# Editing a nanobody against a bacterial sensory transduction regulator

The target, a sensory transduction regulator from Lactobacillales: MAKGVATMYVSESFETVLKNRELKLDKKDLGNDGIAFLGLYSEEDDEFPFSVVFDDSQDRTDYQITYEGIGNGKDLGLDLFDVLFTINRLNQELVAYYTLLMDPDGELFIRYVGRVTPFETFTLYELLVMGSKIASEVRRTLLELKDENDI

The starting nanobody (VHH): QVKLEESGGGSVQAGGSLRLSCAASGHIFGDAPMGWFRQVPGKEREGVARIIRDEGLAWYADSVRDRFTISQDNAKNTVYLQMNSLKLEDTAIYYCTLFEFSRDATKGGRYVWGQGTQVTVSS

Modelled complex:
């Protein structure tokens, strides 16, 4: 008898949660048990990408949620010291479960890293709802900050 | 409403020293960073030194490290920039700044600027 038949992967359980919530994301096979779900979040008239990436399995599975399009730290009209100070303060006071990060090119994003089983994937949907709100609010905050400062 | 007033600028020969002062009036929230930028006319302002108030954590631009020292006197609500071993390249208008982060995190932070004080280094 083939072992593992009918065992649900975390990504499949998550997909069921998305269907039940009428949320449609683009699924992409990354190879080597990597599965990504790609979507867009909105801020006023603009849309920006987010992703959920699994190191997929039928048991405890590592995942990462990333919201992009937050801004660029080099474009805020601030000295680098004050950019880093701002990121630290926003992490303390505005981004709840997520972390606000800056890559070497200055691109800002929020990310959540966690682990889940097939029976717990509803929590990812809750994180997406919170993530969309947090990403939008951080983006708006940075736009106002840029408007107030221009070295 | 915070206001910043610089003093201590002037002319000095290369290798000399100057001490800049920046007095703040008004209420400053928490650990807001204070410090100094400088500007050569026609160029962008550049950061020189920063200090987080009370803790005394300081940062310096590479071009001034080991020659300049930033310090504070919280009783006088004042920060100082001791500038030693001055070079011709240090000639600029020096601006005191405060980066004031709002109580409301959704408003971020903003710079408050002093009026600027000229530092001229001659050979």
């Amino acid at each position: 008898m083939a072992k593992g038949v009918a065992t649900m992967y975390v990504s499949e359980s998550f997909e069921t949660v998305l269907k039940n919530r009428e949320l449609k994301l683009d699924k992409k096979d990354l190879g080597n048990d990597g599965i990504a779900f790609l979507g867009l979040y909105s801020e006023e008239d603009d849309e920006f990408p987010f992703s959920v990436v699994f190191d997929d399995s039928q048991d405890r599975t590592d995942y990462q949620i990333t919201y992009e399009g937050i801004g660029n730290g080099k474009d805020l009209g601030l000295d680098l010291f004050d950019v880093l100070f701002t990121i630290n303060r926003l992490n303390q006071e505005l981004v709840a479960y997520y972390t606000l990060l800056m890559d070497p090119d200055g691109e800002l994003f929020i990310r959540y890293v966690g682990r889940v089983t097939p029976f717990e994937t509803f929590t990812l949907y809750e994180l997406l709802v919170m993530g969309s709100k947090i990403a939008s609010e951080v983006r708006r905050t940075l736009l106002e900050l840029k408007d107030e400062n221009d070295i | 409403q915070v206001k910043l007033e610089e003093s201590g600028g002037g002319s000095v020969q290369a290798g000399g020293s100057l001490r800049l002062s920046c007095a703040a009036s008004g209420h400053i929230f928490g650990d807001a960073p204070m410090g100094w930028f400088r500007q050569v006319p026609g160029k962008e302002r550049e950061g020189v030194a920063r200090i987080i108030r009370d803790e005394g954590l300081a940062w310096y631009a590479d071009s001034v490290r080991d020659r300049f020292t930033i310090s504070q006197d919280n009783a006088k609500n004042t920060v100082y920039l001791q500038m030693n071993s001055l070079k011709l390249e240090d000639t600029a208008i020096y601006y005191c700044t405060l980066f004031e982060f709002s109580r409301d995190a959704t408003k971020g932070g903003r710079y408050v600027w002093g009026q600027g004080t000229q530092v001229t280094v001659s050979s």

The site was largely helical, with the target's hydrophobic F81 and F85 lying near acidic D82 and a loop bearing L78 and D79. The nanobody's CDR1 and CDR2 loops gathered around F81, while CDR3 reached across to target E93, E137 and N149. Numbering is sequential along each chain rather than by an antibody scheme, and all edits are in the binder. Every structure and change in binding described here was predicted, not measured.

1. The edit Y111K replaced a CDR3 tyrosine that lay against target L78, D82, N149 and I151 and hydrogen-bonded to D79, D82 and N149. The variant greatly underperformed the starting design in silico, which remained the working design. No reliable complex emerged, suggesting that this interface depended on the tyrosine's contacts.

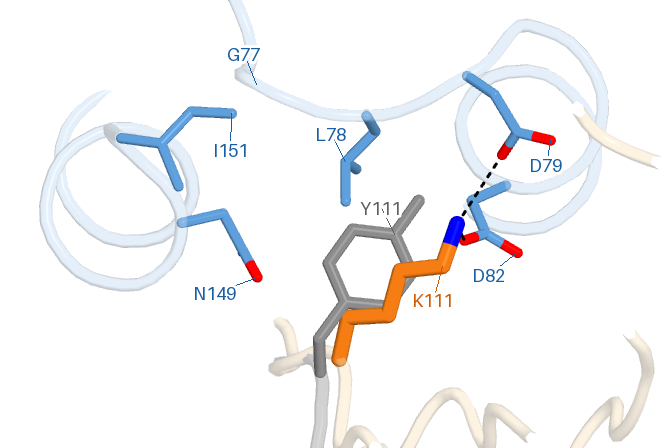
Y111K near target L78, D79, D82 and N149, with the old side chain gray, the new one orange and target residues blue. In every panel, a dashed line is a polar contact in that particular model; the text counts only contacts that most of the models share.

2. F101N and T106L changed two CDR3 residues: F101 touched target T86 and R89, while T106 met E137 and made a backbone hydrogen bond to T141. In silico the variant roughly matched the working design and was not kept. N101 now touched target F85, and L106 reached L94 while retaining the backbone bond. The new contacts may have offset those lost.

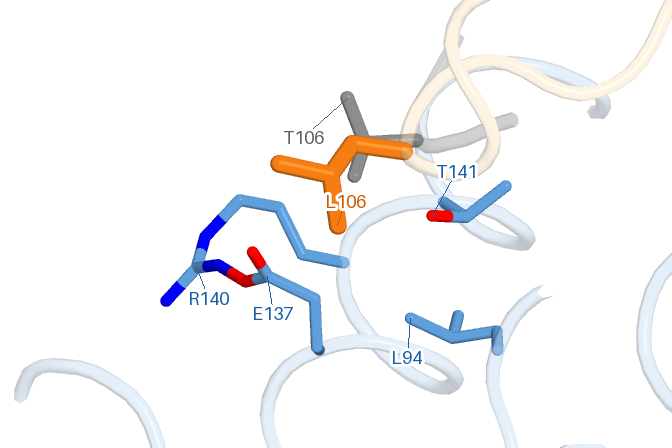
T106L beside target L94, E137 and T141.

3. I52W enlarged a CDR2 residue resting on target F81, and Y111T shortened the side chain beside L78 and D82. The pair underperformed by a wide margin in silico, and the binder could not be placed with confidence. Crowding at F81 or loss of the tyrosine's contacts could have been responsible.

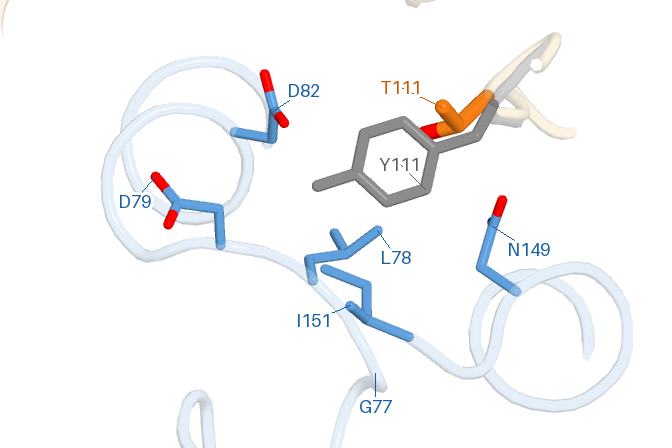
Y111T overlaid on the earlier design's pose, near target L78, D79 and D82.

4. This variant combined P33T, R50T and R103Y. P33 in CDR1 touched target F81 and F85, R50 in CDR2 lay on F81 and formed a salt bridge with D82, and R103 in CDR3 grazed E93. It underperformed severely in silico, with no dependable binding geometry. Threonine cannot form that salt bridge, a plausible but untested cause.

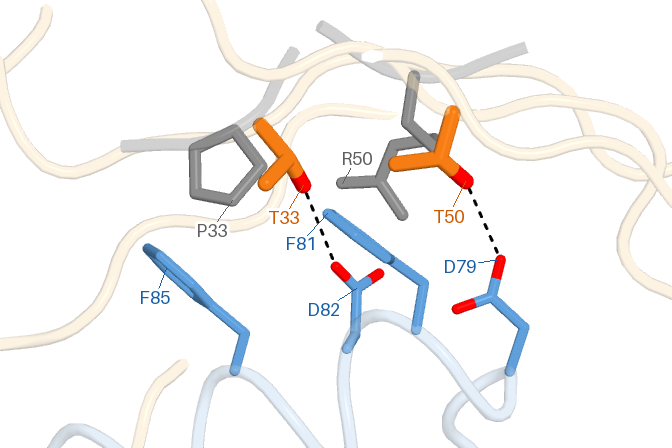
P33T and R50T with target F81, D82 and F85.

5. R50H altered the same bridging arginine, W59E replaced a CDR2 ring on target F81, and S102D changed a CDR3 serine that brushed R89. In silico, the combination heavily underperformed the working design. Its placement was uncertain, but less cover for F81 and more negative charge probably suited this partly acidic site poorly.

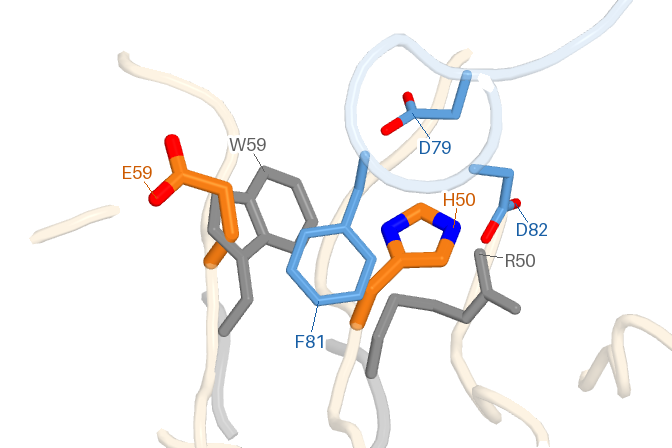
R50H and W59E with target D79, F81 and D82.

6. T106R lengthened the threonine beside target E137 and T141. This variant outperformed the working design in silico and took its place. R106 kept the backbone bond to T141, lay against L94 and E137, and formed a salt bridge with E137; binder F101 also gained contact with target F85. Leucine had reached L94 without net benefit in variant 2, albeit alongside another edit, so the charge pair was the likelier advantage.

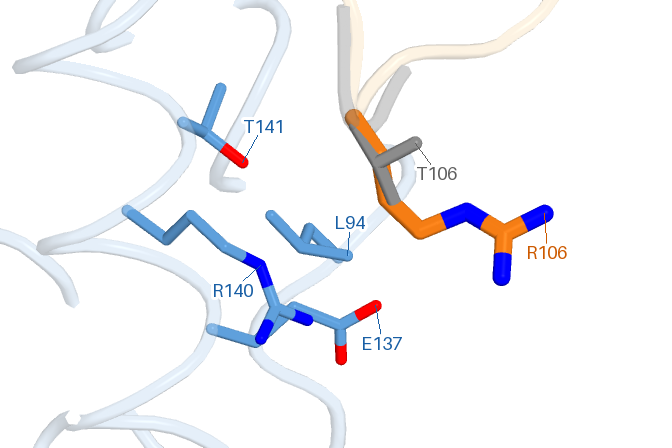
T106R beside target L94, E137 and T141.

7. F99V, R106K and G109R all fell in CDR3. F99 sat against target L78, D82 and F85, R106 paired with E137, and the G109 backbone hydrogen-bonded to N149. The result underperformed sharply in silico and gave no trustworthy complex. Lysine preserved the charge at 106, so the lost ring or the bulk replacing glycine seemed more suspect.

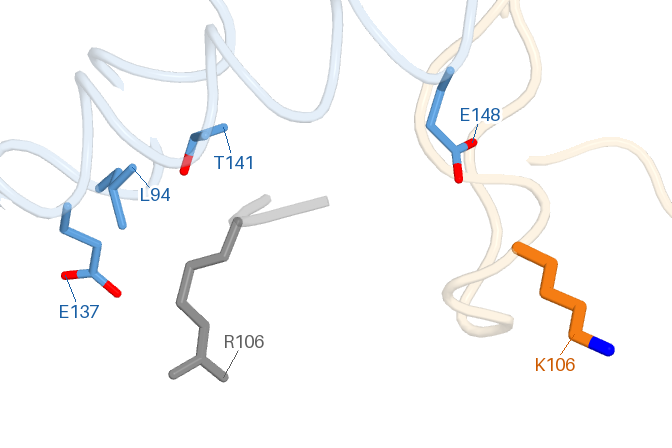
R106K overlaid on the earlier design's pose, near target L94, E137 and T141.

8. In CDR1, D31W replaced an aspartate that touched target F85 and formed a salt bridge with R89. The variant underperformed in silico. Tryptophan lay against both residues, but the added packing apparently did not repay the loss of the charge pair.

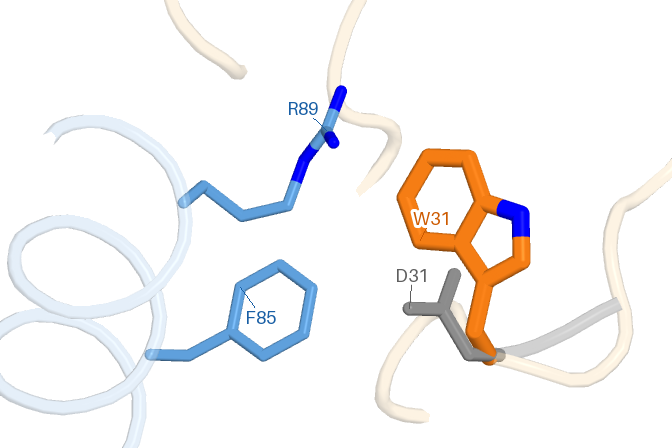
D31W with target F85 and R89.

9. R50I replaced the arginine paired with target D82, and F99N the ring against L78, D82 and F85. Together they greatly underperformed in silico, leaving the bound arrangement unresolved. Losing the salt bridge, the aromatic packing or both probably weakened the modelled interface around D82.

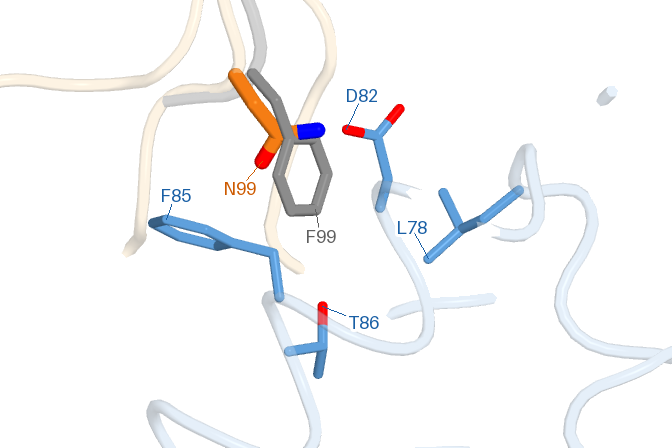
F99N overlaid on the earlier design's pose, near target L78, D82 and F85.

10. A105M, R106K and G109L changed residues that met target E93, E137 and N149, respectively. This set underperformed markedly in silico, without a convincing bound structure. Like variant 7, it combined lysine at 106 with a large residue at 109, so their effects could not be separated.

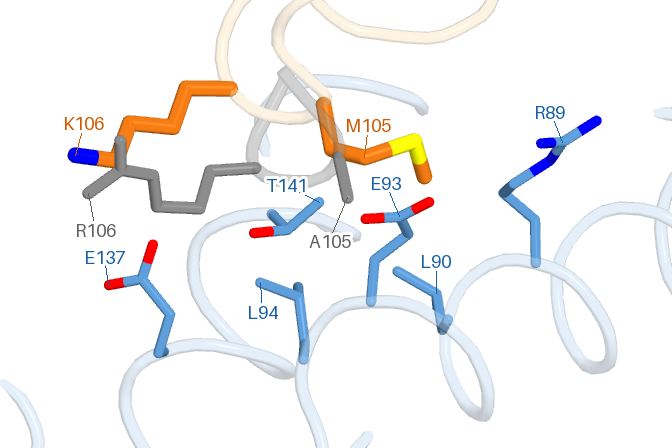
A105M and R106K with target E93, L94 and E137.

11. G108Q added a side chain to a CDR3 glycine that only skimmed target T141 and L145. In silico this single edit underperformed drastically, and no reliable placement was found. Such light contacts did not explain the loss; the loop may have needed glycine's small size or unusual backbone angles.

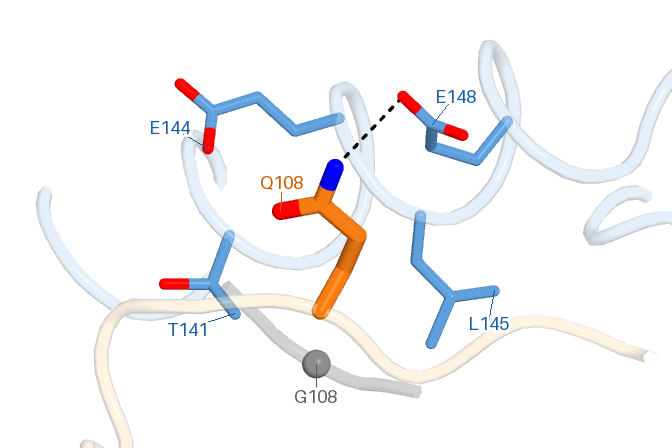
G108Q near target T141, E144, L145 and E148.

12. L57F changed a CDR2 leucine with no consistent target contact, and A105I enlarged the alanine on target E93. The pair outperformed the working design in silico, and both edits were carried forward. F57 joined the side chains around target F81, while I105 kept E93 and reached L90. Added hydrophobic packing at either position could account for the gain.

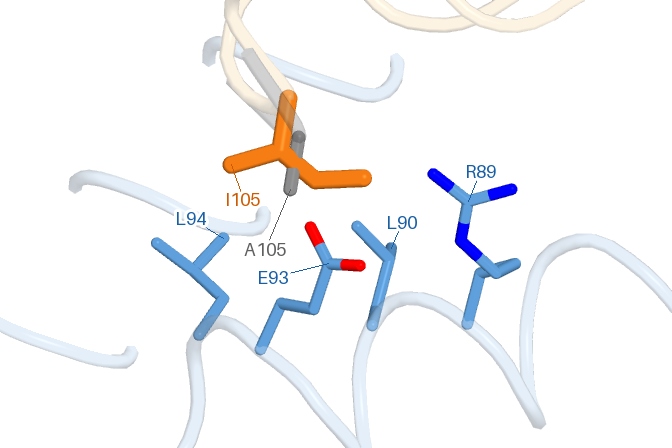
A105I with target R89, L90, E93 and L94.

13. I52L reshaped a side chain touching target F81 and F85, while F99S replaced the ring on L78, D82 and F85. The variant underperformed by a large margin in silico and had no well-defined binding mode. Every variant lacking F99 had fared similarly, which implicated the ring, although it was never edited alone.

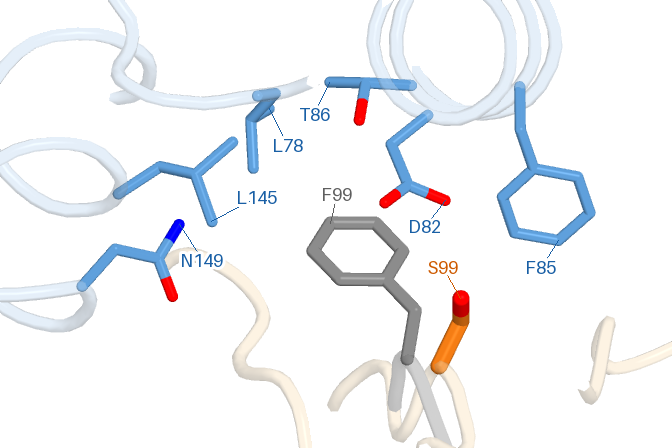
F99S among target L78, D82, F85 and L145.

14. P33V, R110K and Y111K came together. P33 rested on target F81 and F85, R110 grazed E148 and N149, and Y111 hydrogen-bonded to D79, D82 and N149. Outperforming the working design in silico, this variant replaced it. V33 and K110 kept their predecessors' contacts, while K111 formed salt bridges with D79 and D82 and retained both L78 packing and the backbone bond to N149. Binder R50 also paired with target D79, and binder F99 and F101 reached L145, although R106 lost its bond to T141. Y111K alone had been very costly in variant 1, so lysine's fit to the acidic patch probably depended on the accompanying or intervening edits.

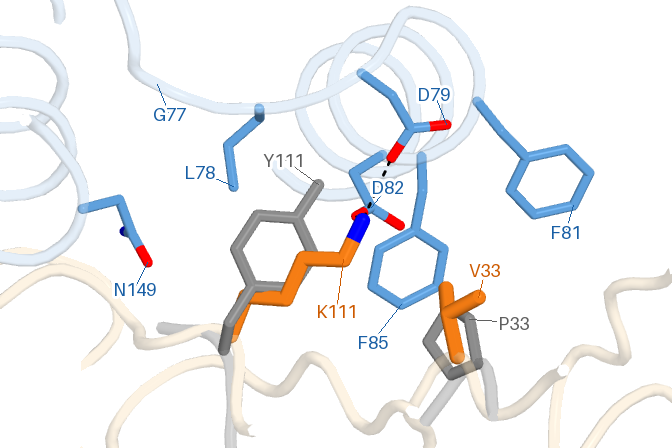
Y111K and P33V with target D79, F81, D82 and F85.

15. E55D and A58T in CDR2, with E100Q in CDR3, changed residues that had no lasting contact with the target. The variant outperformed the working design in silico, and all three edits were kept. The new residues made no steady contact either, but binder F101 gained target L90, and I105 shifted from R89 and L90 to L94. The contacts offered no clear explanation, though the loops may have settled differently.

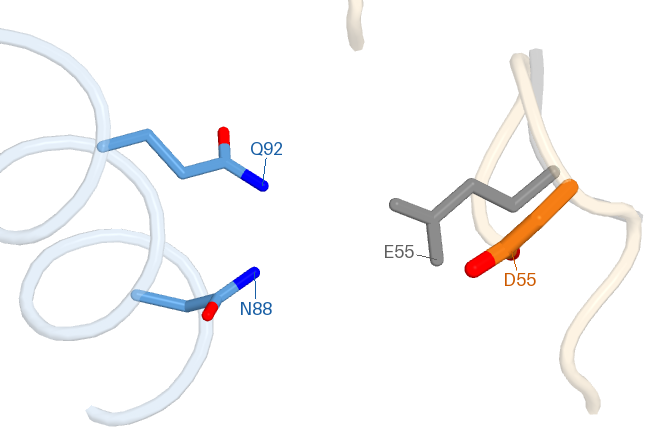
E55D with target N88 and Q92.

16. F101R, I105F and G109M again altered CDR3. F101 lay among target F85, T86, R89, L90 and L145, I105 touched E93 and L94, and G109 bonded to N149. In silico the variant underperformed greatly, yielding no credible complex. A positive charge near R89 and the leucines, or excess bulk at 105 or 109, may have disrupted the fit.

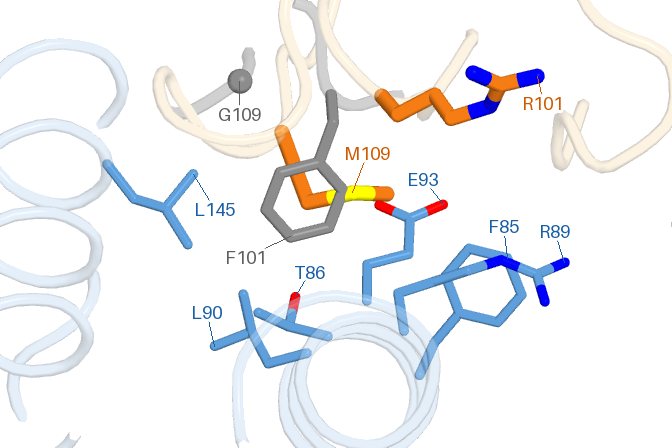
F101R and G109M with target F85, R89, L90 and L145.

Variant 15 was the best overall and far outperformed the starting design in silico, with a confidently predicted interface. It carried P33V, E55D, L57F, A58T, E100Q, A105I, T106R, R110K and Y111K.

The final sequence: QVKLEESGGGSVQAGGSLRLSCAASGHIFGDAVMGWFRQVPGKEREGVARIIRDDGFTWYADSVRDRFTISQDNAKNTVYLQMNSLKLEDTAIYYCTLFQFSRDIRKGGKKVWGQGTQVTVSS

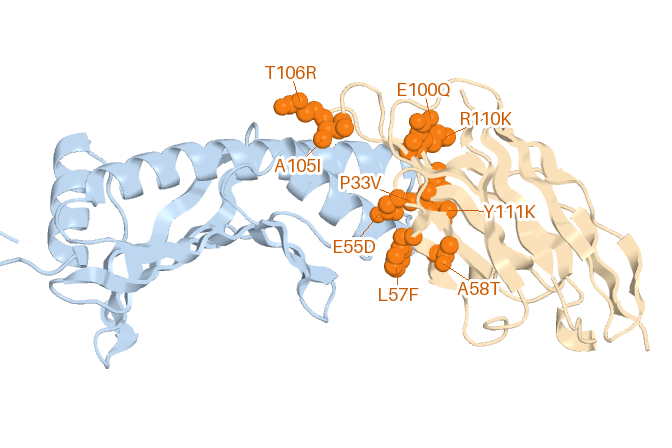
The final complex, with the target pale blue, the binder pale orange and side chains that differ from the start as orange spheres.

For this target, the predictions favored hydrophobic cover over F81 and F85, supplied by binder V33, I52, F57, W59 and F99. Aromatic F101 and aliphatic I105 extended that cover toward target L90, L94 and L145. They also favored positive side chains facing the target's acids: R50 and K111 at D79 and D82, and R106 at E137, the only gain traced to a single edit. Lysine at 111 was favored only in combination with other edits.

The predictions argued against replacing binder G108 with glutamine or D31 with tryptophan. Less directly, because those edits came in groups, they disfavored removing R50, shrinking F99 or putting a bulky side chain at G109.